User: What surface does this nanobody cover on its target, a thiamine-binding protein domain-containing protein from Thermotogota?

Target: MPKVTVSIKVIPAVEDGRLHEVIDRAIEKISSWGMKYEVGPSNTTVEGEFEEIMDRVKELVRYLEQFAKRFVLQLDIDYKVGGITIEEKVSKYR

Starting nanobody: EVQLVESGGGVVQPGGSLRLSCVASRILGDNSLMAWYRQTPGNQRDWLATISGSGYTTYADSVKGRFTVSRDNAKNTVYLQMNSLRPEDTALYYCRDLRRPYWGQGTLVTVSS

Folding the sequences together gives this model.
């Protein structure tokens, strides 16, 4: 199955003192998916099969509702026929 | 790049205790998010516990009440206190900085009678 990347940005509607807590819970959940991921300054990028990532995003939403009554979840889906990886996108810059 | 060295593993009888240590090669910082995992041969690594830079902790249901994660920022070290150990806790144990997803060599825990 070809791999794609999905960048996930969580924007919780919480007081400043709780922002890091909610974001930490999101990173913790993403890290549990068993997929390659990279935490960036603005979002976390996951590499995996498209359908599996989307199922896991639904799981993330349900998980985060325990910590925030409202949040925006922004997704950037980089979909390429035949697949694309984090390494392909960044390797020449490293 | 952060290198993490796990230690403190060994052989222990059921019901026993061990304390694992994870020493980082550089200062982890207040925004670090550290976690413990374990792995048996042929299986994926299982998440066990997480500790934030501020000391907030979370646990997997399988270890809640038996394992305690803590950190000593002055020593750049994260700990996993494991109590009431069972044979099914036998595994290779890893720590990880969840913001920088590299794996160390792990430390082996064997629980046997």
């Amino acid at each position: 199955m070809p791999k794609v990347t999905v960048s996930i940005k969580v924007i919780p509607a919480v007081e400043d003192g709780r922002l890091h807590e909610v974001i930490d819970r999101a990173i913790e959940k993403i890290s549990s998916w068993g997929m390659k991921y990279e935490v960036g300054p603005s979002n976390t990028t996951v590499e995996g099969e498209f359908e599996e990532i989307m199922d896991r995003v639904k799981e993330l939403v349900r998980y985060l509702e325990q910590f925030a009554k409202r949040f925006v979840l922004q997704l950037d889906i980089d979909y390429k026929v035949g697949g694309i990886t984090i390494e392909e996108k960044v390797s020449k810059y490293r | 790049e952060v290198q993490l060295v796990e230690s403190g593993g060994g052989v222990v009888q059921p019901g026993g205790s061990l304390r694992l240590s994870c020493v980082a090669s550089r200062i982890l910082g207040d925004n670090s998010l550290m976690a413990w995992y374990r792995q048996t041969p042929g299986n994926q690594r299982d998440w066990l516990a997480t500790i934030s830079g501020s000391g907030y902790t979370t646990y997997a249901d399988s270890v809640k009440g038996r394992f305690t994660v803590s950190r000593d920022n002055a020593k750049n070290t994260v700990y996993l206190q494991m109590n009431s150990l069972r044979p099914e806790d036998t595994a290779l144990y890893y720590c990880r900085d969840l913001r920088r997803p590299y794996w160390g060599q792990g430390t082996l825990v064997t629980v046997s009678s």

Advisor: It covers a helix carrying the target's Asp24, Arg25, Ile27, Glu28 and Ser31, and the nearby strand at Tyr37. Numbering is sequential along each chain, with no antibody scheme. All structures and binding effects here are model predictions, not experimental findings.

User: Describe briefly the predicted binding consequence of the nanobody mutations Thr58Ile + Leu98Glu.

Advisor: A steep decline, with no reliable pose. In the incumbent, the best design so far, CDR2's Thr58 lies against target Arg25 and hydrogen-bonds to Glu28. CDR3's Leu98 rests on target Glu28 and Ser31, its backbone bonding to target Tyr37. Isoleucine lacks the hydroxyl and glutamate may repel Glu28, so either could be responsible.

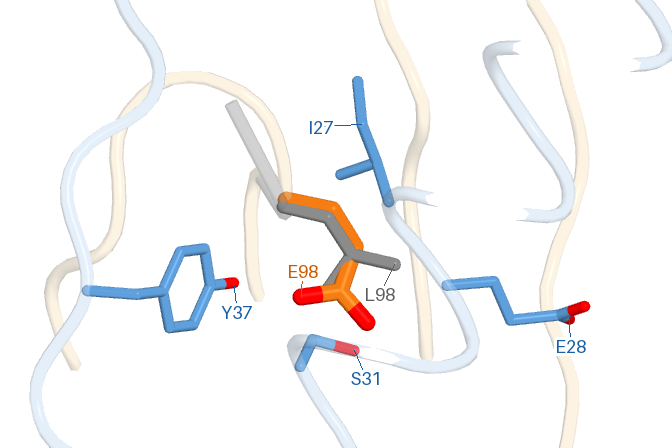
Leu98Glu overlaid on the earlier pose near target Glu28, Ser31 and Tyr37, with the old side chain gray, the new one orange and target residues blue. Throughout, dashed lines are the polar contacts of just the one model drawn; the text follows the consensus of the predictions, so the two can differ.

User: Assume Leu98Arg were introduced. Is binding predicted to drop?

Advisor: Yes, sharply, and the model cannot place the binder with confidence. Arginine could in principle pair with target Glu28, but leucine's compact fit there seems to matter more.

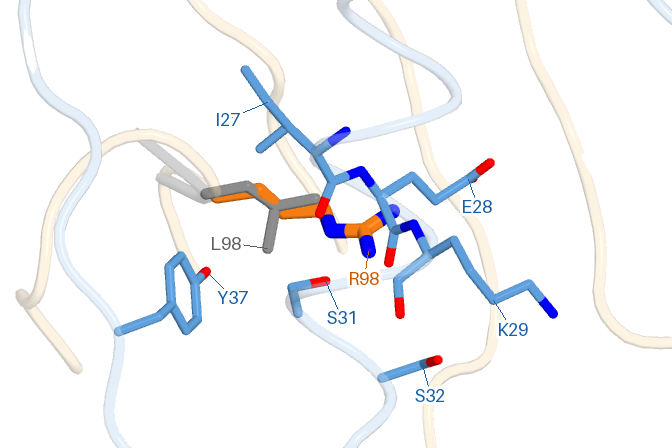
Leu98Arg overlaid on the earlier pose near target Glu28, Ser31 and Tyr37.

User: Any binding penalty from Tyr56Gly + Arg96Glu?

Advisor: Yes, a large predicted penalty, with no dependable pose. Glycine removes the CDR2 ring lying on target Arg25, while glutamate reverses the charge of a CDR3 residue lying on target Tyr37. Their effects cannot be separated.

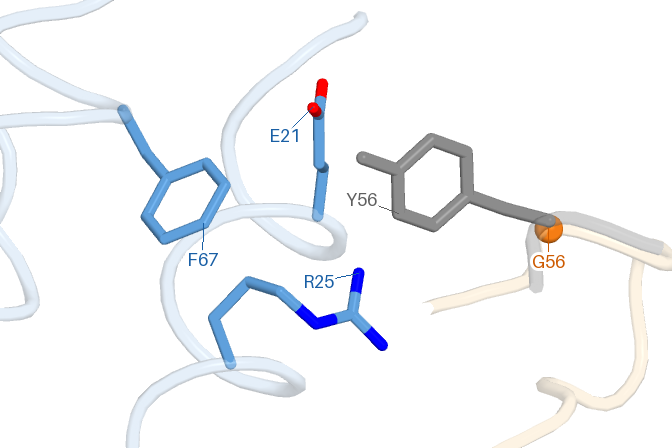
Tyr56Gly beside target Glu21, Arg25 and Phe67.

User: Explain how Leu33Trp + Arg99Ala changes binding.

Advisor: It erodes predicted binding severely and leaves the pose uncertain. CDR1's Leu33 nestles against target Asp24 and Ile27, where tryptophan may be too bulky. Alanine also gives up the salt bridge from CDR3's Arg99 to Asp24.

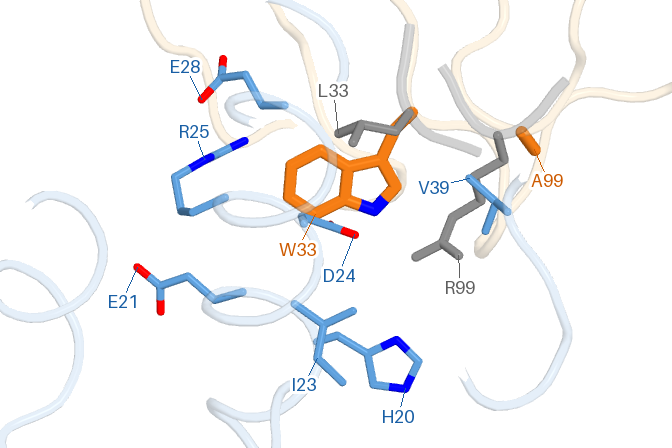
Leu33Trp + Arg99Ala overlaid on the earlier pose near target His20, Asp24 and Glu28.

User: What is the predicted binding consequence of Pro101Val?

Advisor: Negligible. CDR3's Pro101 leans on target Tyr37, whereas valine only grazes it, suggesting that this contact contributes little. The incumbent keeps proline.

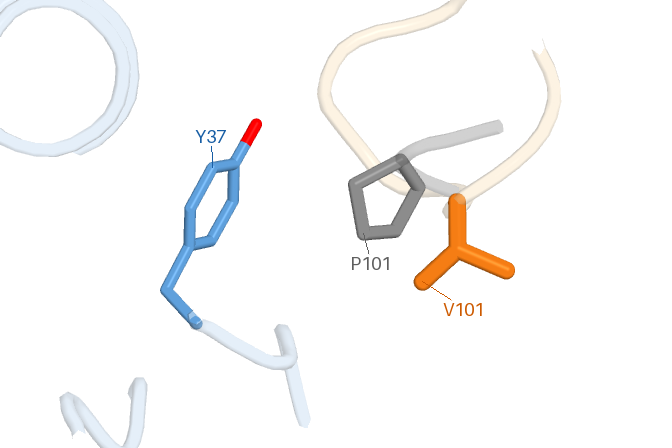
Pro101Val beside target Tyr37.

User: Assume Leu98Tyr were introduced. Is binding predicted to drop?

Advisor: Yes, heavily, and no convincing pose emerges. A rigid ring may not fit leucine's place against target Glu28 and Ser31, which could also disturb the backbone bond to target Tyr37.

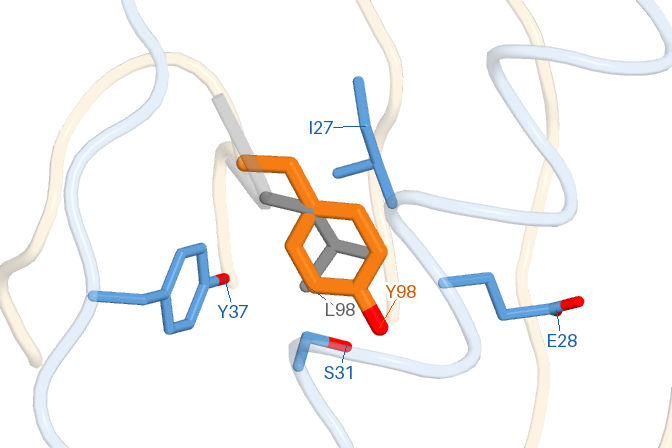
Leu98Tyr overlaid on the earlier pose near target Glu28, Ser31 and Tyr37.

User: Any binding penalty from Arg96Ala + Leu98Phe?

Advisor: Yes, a severe one is predicted, with the binder's placement unresolved. Alanine removes the long side chain lying on target Tyr37, and phenylalanine brings another ring to position 98. That echoes the tyrosine result, though both mutations may contribute.

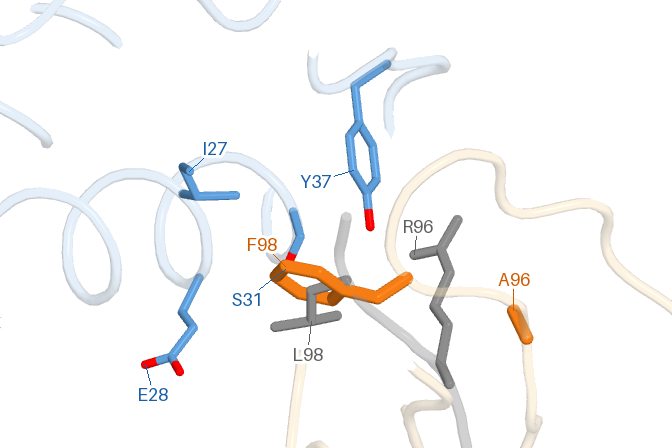
Arg96Ala + Leu98Phe near target Glu28, Ser31 and Tyr37.

User: How does Arg99Tyr change binding?

Advisor: It boosts predicted binding, and this variant becomes the incumbent. The salt bridge to target Asp24 becomes a hydrogen bond, and the ring settles against target Ile27 and Val39. Tyrosine apparently suits a spot where an acid borders a hydrophobic patch, because it can engage both.

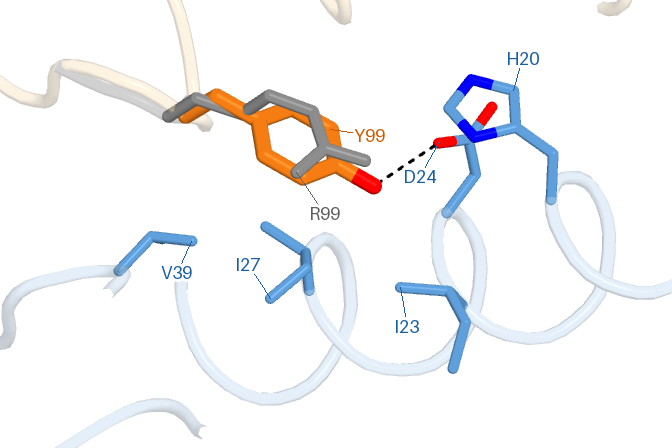
Arg99Tyr among target Asp24, Ile27 and Val39.

User: Describe briefly the predicted consequence of Leu98Arg + Tyr99Phe.

Advisor: A large decline, without a trustworthy pose. Phenylalanine lacks the hydroxyl for bonding to target Asp24. However, Leu98Arg is already damaging alone, so this variant cannot tell us what the hydroxyl is worth.

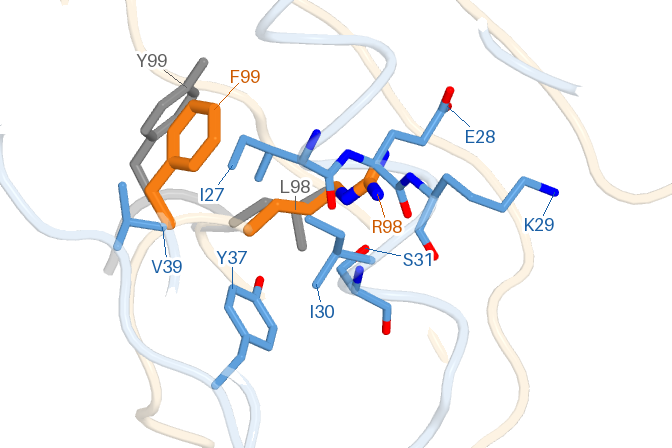
Leu98Arg + Tyr99Phe overlaid on the earlier pose near target Ile27, Glu28 and Val39.

User: Assume Tyr99Leu were introduced. Is binding predicted to drop?

Advisor: Yes, steeply, and the model settles on no pose. Leucine could suit target Ile27 and Val39, but it has neither tyrosine's shape nor a polar group for Asp24. Hydrophobicity alone seems insufficient.

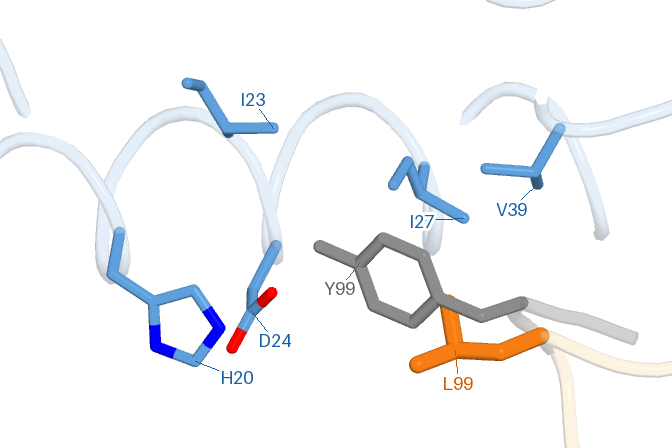
Tyr99Leu among target Asp24, Ile27 and Val39.

User: Any binding penalty from Leu33Tyr + Leu98Gln?

Advisor: Yes, a heavy predicted penalty, with the pose in doubt. Both leucines on the target helix are replaced. Tyrosine may crowd target Asp24 and Ile27, while glutamine offers Glu28 and Ser31 a more polar, flexible partner.

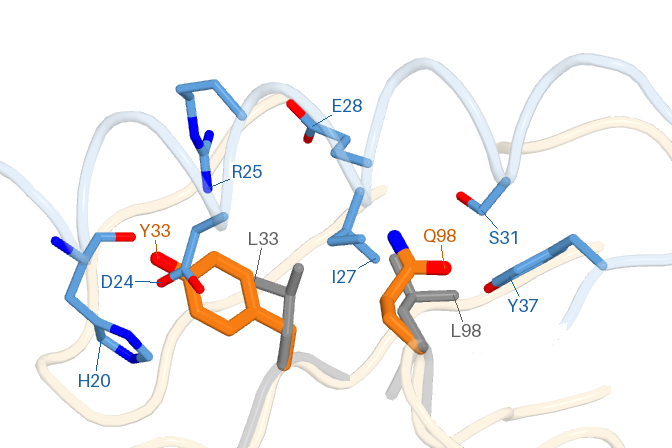
Leu33Tyr + Leu98Gln overlaid on the earlier pose near target Asp24, Ile27 and Glu28.

User: Explain briefly how Thr50Ser + Tyr99Ile changes binding.

Advisor: It erodes predicted binding, though a pose survives. In CDR2, Ser50 keeps threonine's hydrogen bond and packing with target Glu28. Ile99 still meets target Ile27 and Val39 but cannot bond to Asp24, and the binder's framework Tyr37 loses its bond to the target's Ser31 backbone. Those losses plausibly account for the drop, but the contacts don't explain why this variant holds a pose when Tyr99Leu does not.

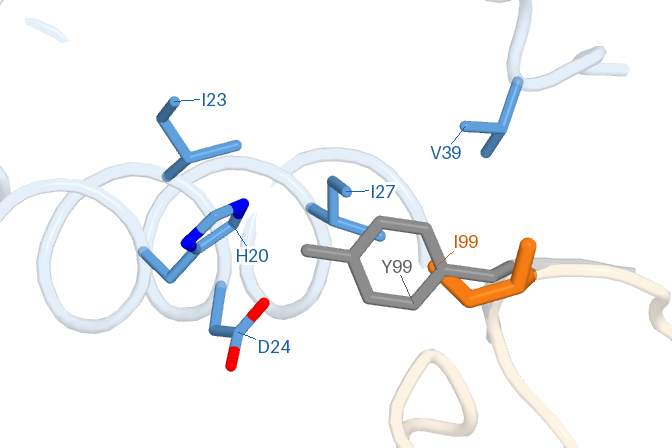
Tyr99Ile among target Asp24, Ile27 and Val39.

User: What is the predicted consequence of Tyr56Thr + Thr58Ser?

Advisor: Improvement, making this the incumbent. Thr56 only brushes target Arg25, where tyrosine rested. Ser58 gives up threonine's packing on target Glu28 but hydrogen-bonds to both Glu28 and Arg25. The new polar contact may outweigh the lost packing, though neither mutation is isolated.

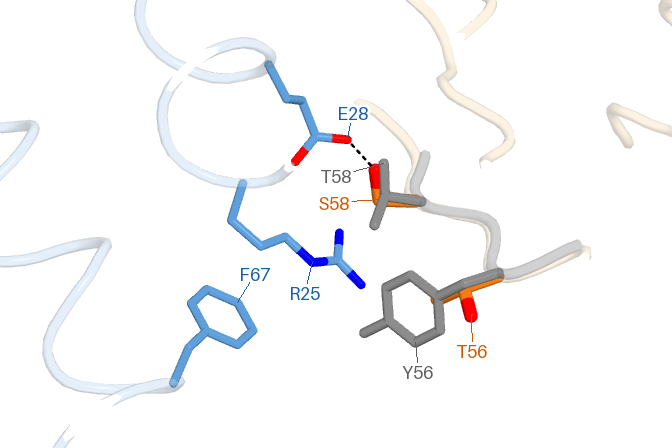
Tyr56Thr + Thr58Ser beside target Arg25 and Glu28.

User: Assume Thr50Asn + Arg96Lys were introduced. Is binding predicted to drop?

Advisor: Yes, greatly, with no credible pose. Asparagine may be too large for Thr50's place against target Glu28. Lysine keeps the charge of Arg96, which now only skims target Ser31 and Tyr37. The contacts don't identify the cause.

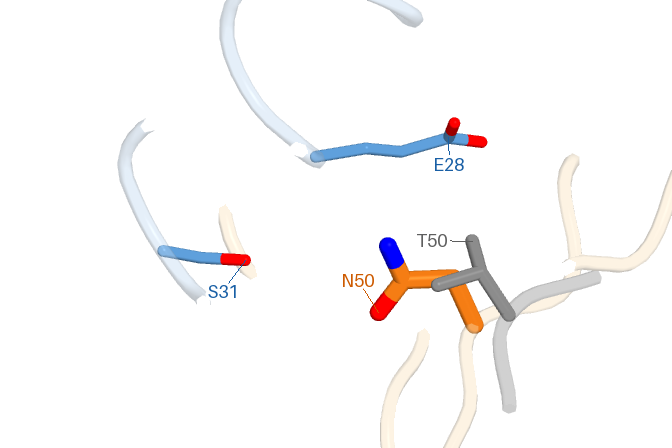
Thr50Asn beside target Glu28 and Ser31.

User: Any binding penalty from Leu98Tyr + Tyr99Arg?

Advisor: Yes, a large one is predicted, and the placement is unreliable. The variant removes the ring on target Ile27 and Val39 and repeats Leu98Tyr. Since arginine at 99 supports a pose in the starting design, position 98 is probably the greater problem.

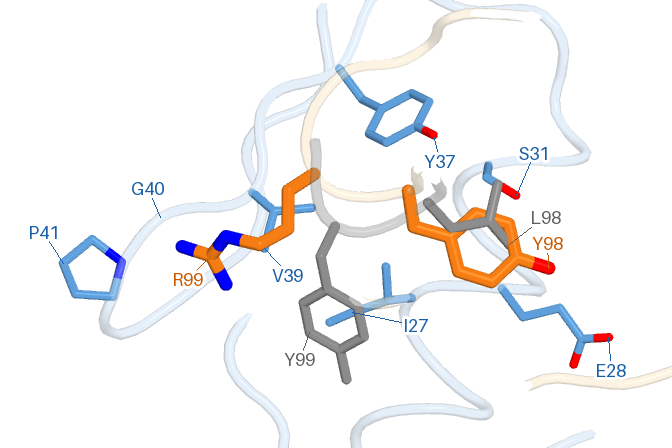
Leu98Tyr + Tyr99Arg overlaid with target Ile27, Tyr37 and Val39 in view.

User: How does Leu33Ala change binding?

Advisor: It erodes predicted binding drastically, leaving no clear pose. A methyl group probably cannot fill leucine's space against target Asp24 and Ile27. As a lone mutation, it points directly to the importance of this side chain.

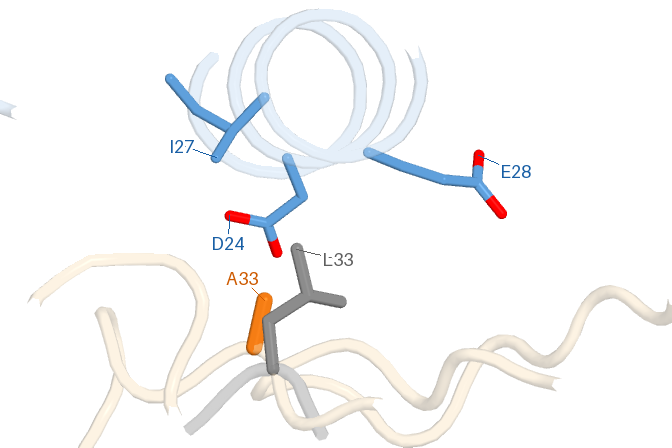
Leu33Ala beside target Asp24, Ile27 and Glu28.

User: Describe briefly the predicted consequence of Leu33Asn + Ser58Thr.

Advisor: A sharp decline, with no firm pose. Asparagine puts a polar amide against target Ile27, and threonine may disturb Ser58's bonds to target Arg25 and Glu28. Earlier incumbents tolerate Thr58, so losing Leu33 is the likelier cause.

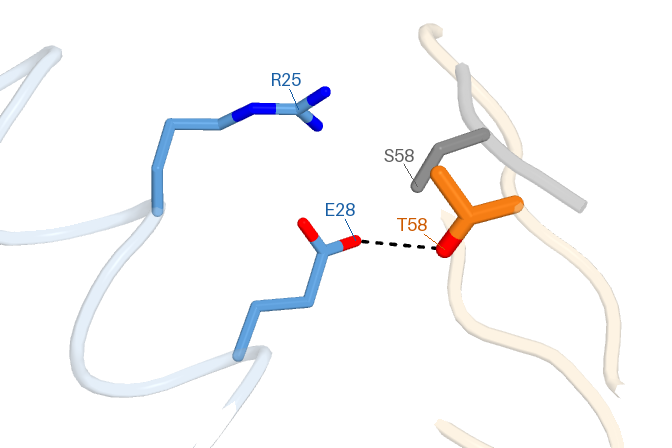
Ser58Thr beside target Arg25 and Glu28.

User: Assume Thr50Ala + Thr56Trp were introduced. Is binding predicted to drop?

Advisor: No, it's predicted to rise, and this variant becomes the incumbent. Ala50 forfeits the hydrogen bond to target Glu28 and scarcely reaches it. Trp56 spreads across target Asp24, Arg25 and Glu28, where threonine made only glancing contact with Arg25. That broad cover may drive the gain, although alanine could help by making room.

Elsewhere, binder Leu33 gains contact with target Glu28, framework Trp47 bonds to target Ser31, and Arg96 settles on target Tyr37 as Pro101 leaves it. Binder Tyr37 loses a bond to target Ser31, though it has one to that residue's backbone.

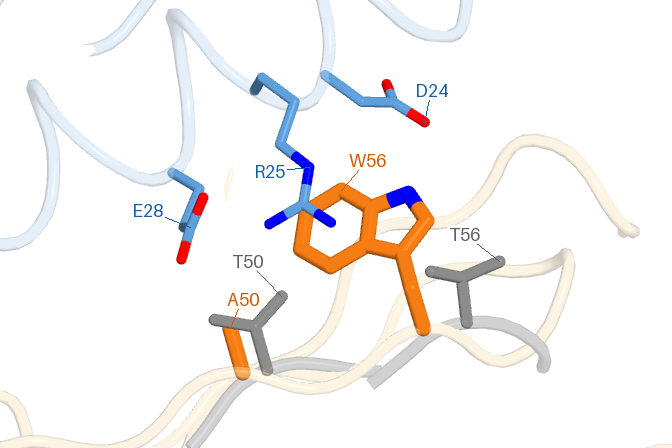
Thr50Ala + Thr56Trp beside target Asp24, Arg25 and Glu28.

User: Which design is best overall?

Advisor: That incumbent, which differs from the start by Thr50Ala + Tyr56Trp + Thr58Ser + Arg99Tyr. Its predicted binding is far better, and its interface is modelled with confidence.

Final nanobody: EVQLVESGGGVVQPGGSLRLSCVASRILGDNSLMAWYRQTPGNQRDWLAAISGSGWTSYADSVKGRFTVSRDNAKNTVYLQMNSLRPEDTALYYCRDLYRPYWGQGTLVTVSS

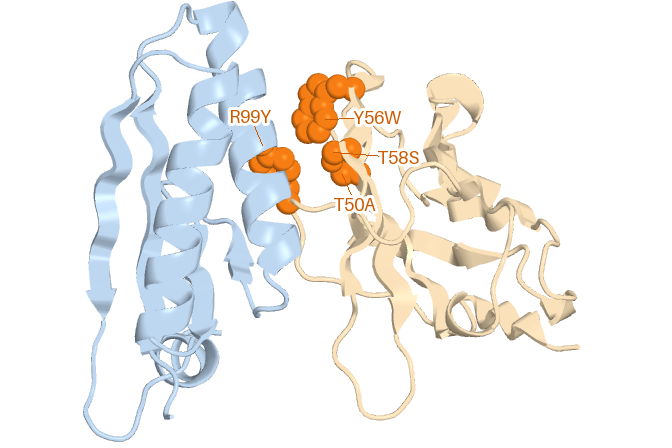
The final complex, with the target pale blue, the binder pale orange and side chains that differ from the start as orange spheres.

User: What does this target want from a binder?

Advisor: The predictions favor leucine at binder position 33, against target Asp24 and Ile27, and at 98, against target Ser31 with a backbone bond to target Tyr37. At 99 they favor tyrosine, which reaches both target Asp24 and the Ile27 and Val39 patch. In CDR2 they favor a combination: a broad aromatic at 56 over the helix, a small hydroxyl at 58 for target Glu28, and a small residue at 50, whose hydrogen bond appears dispensable.

Framework Tyr37 and Trp47 add bonds to target Ser31, while position 101 seems more forgiving. Arg96 is safest kept, although it is never changed alone. The predictions argue against shrinking Leu33, putting charges or rings at 98, and using purely aliphatic residues at 99. Bulky or polar replacements at 33 also fare poorly, but only appear alongside other mutations.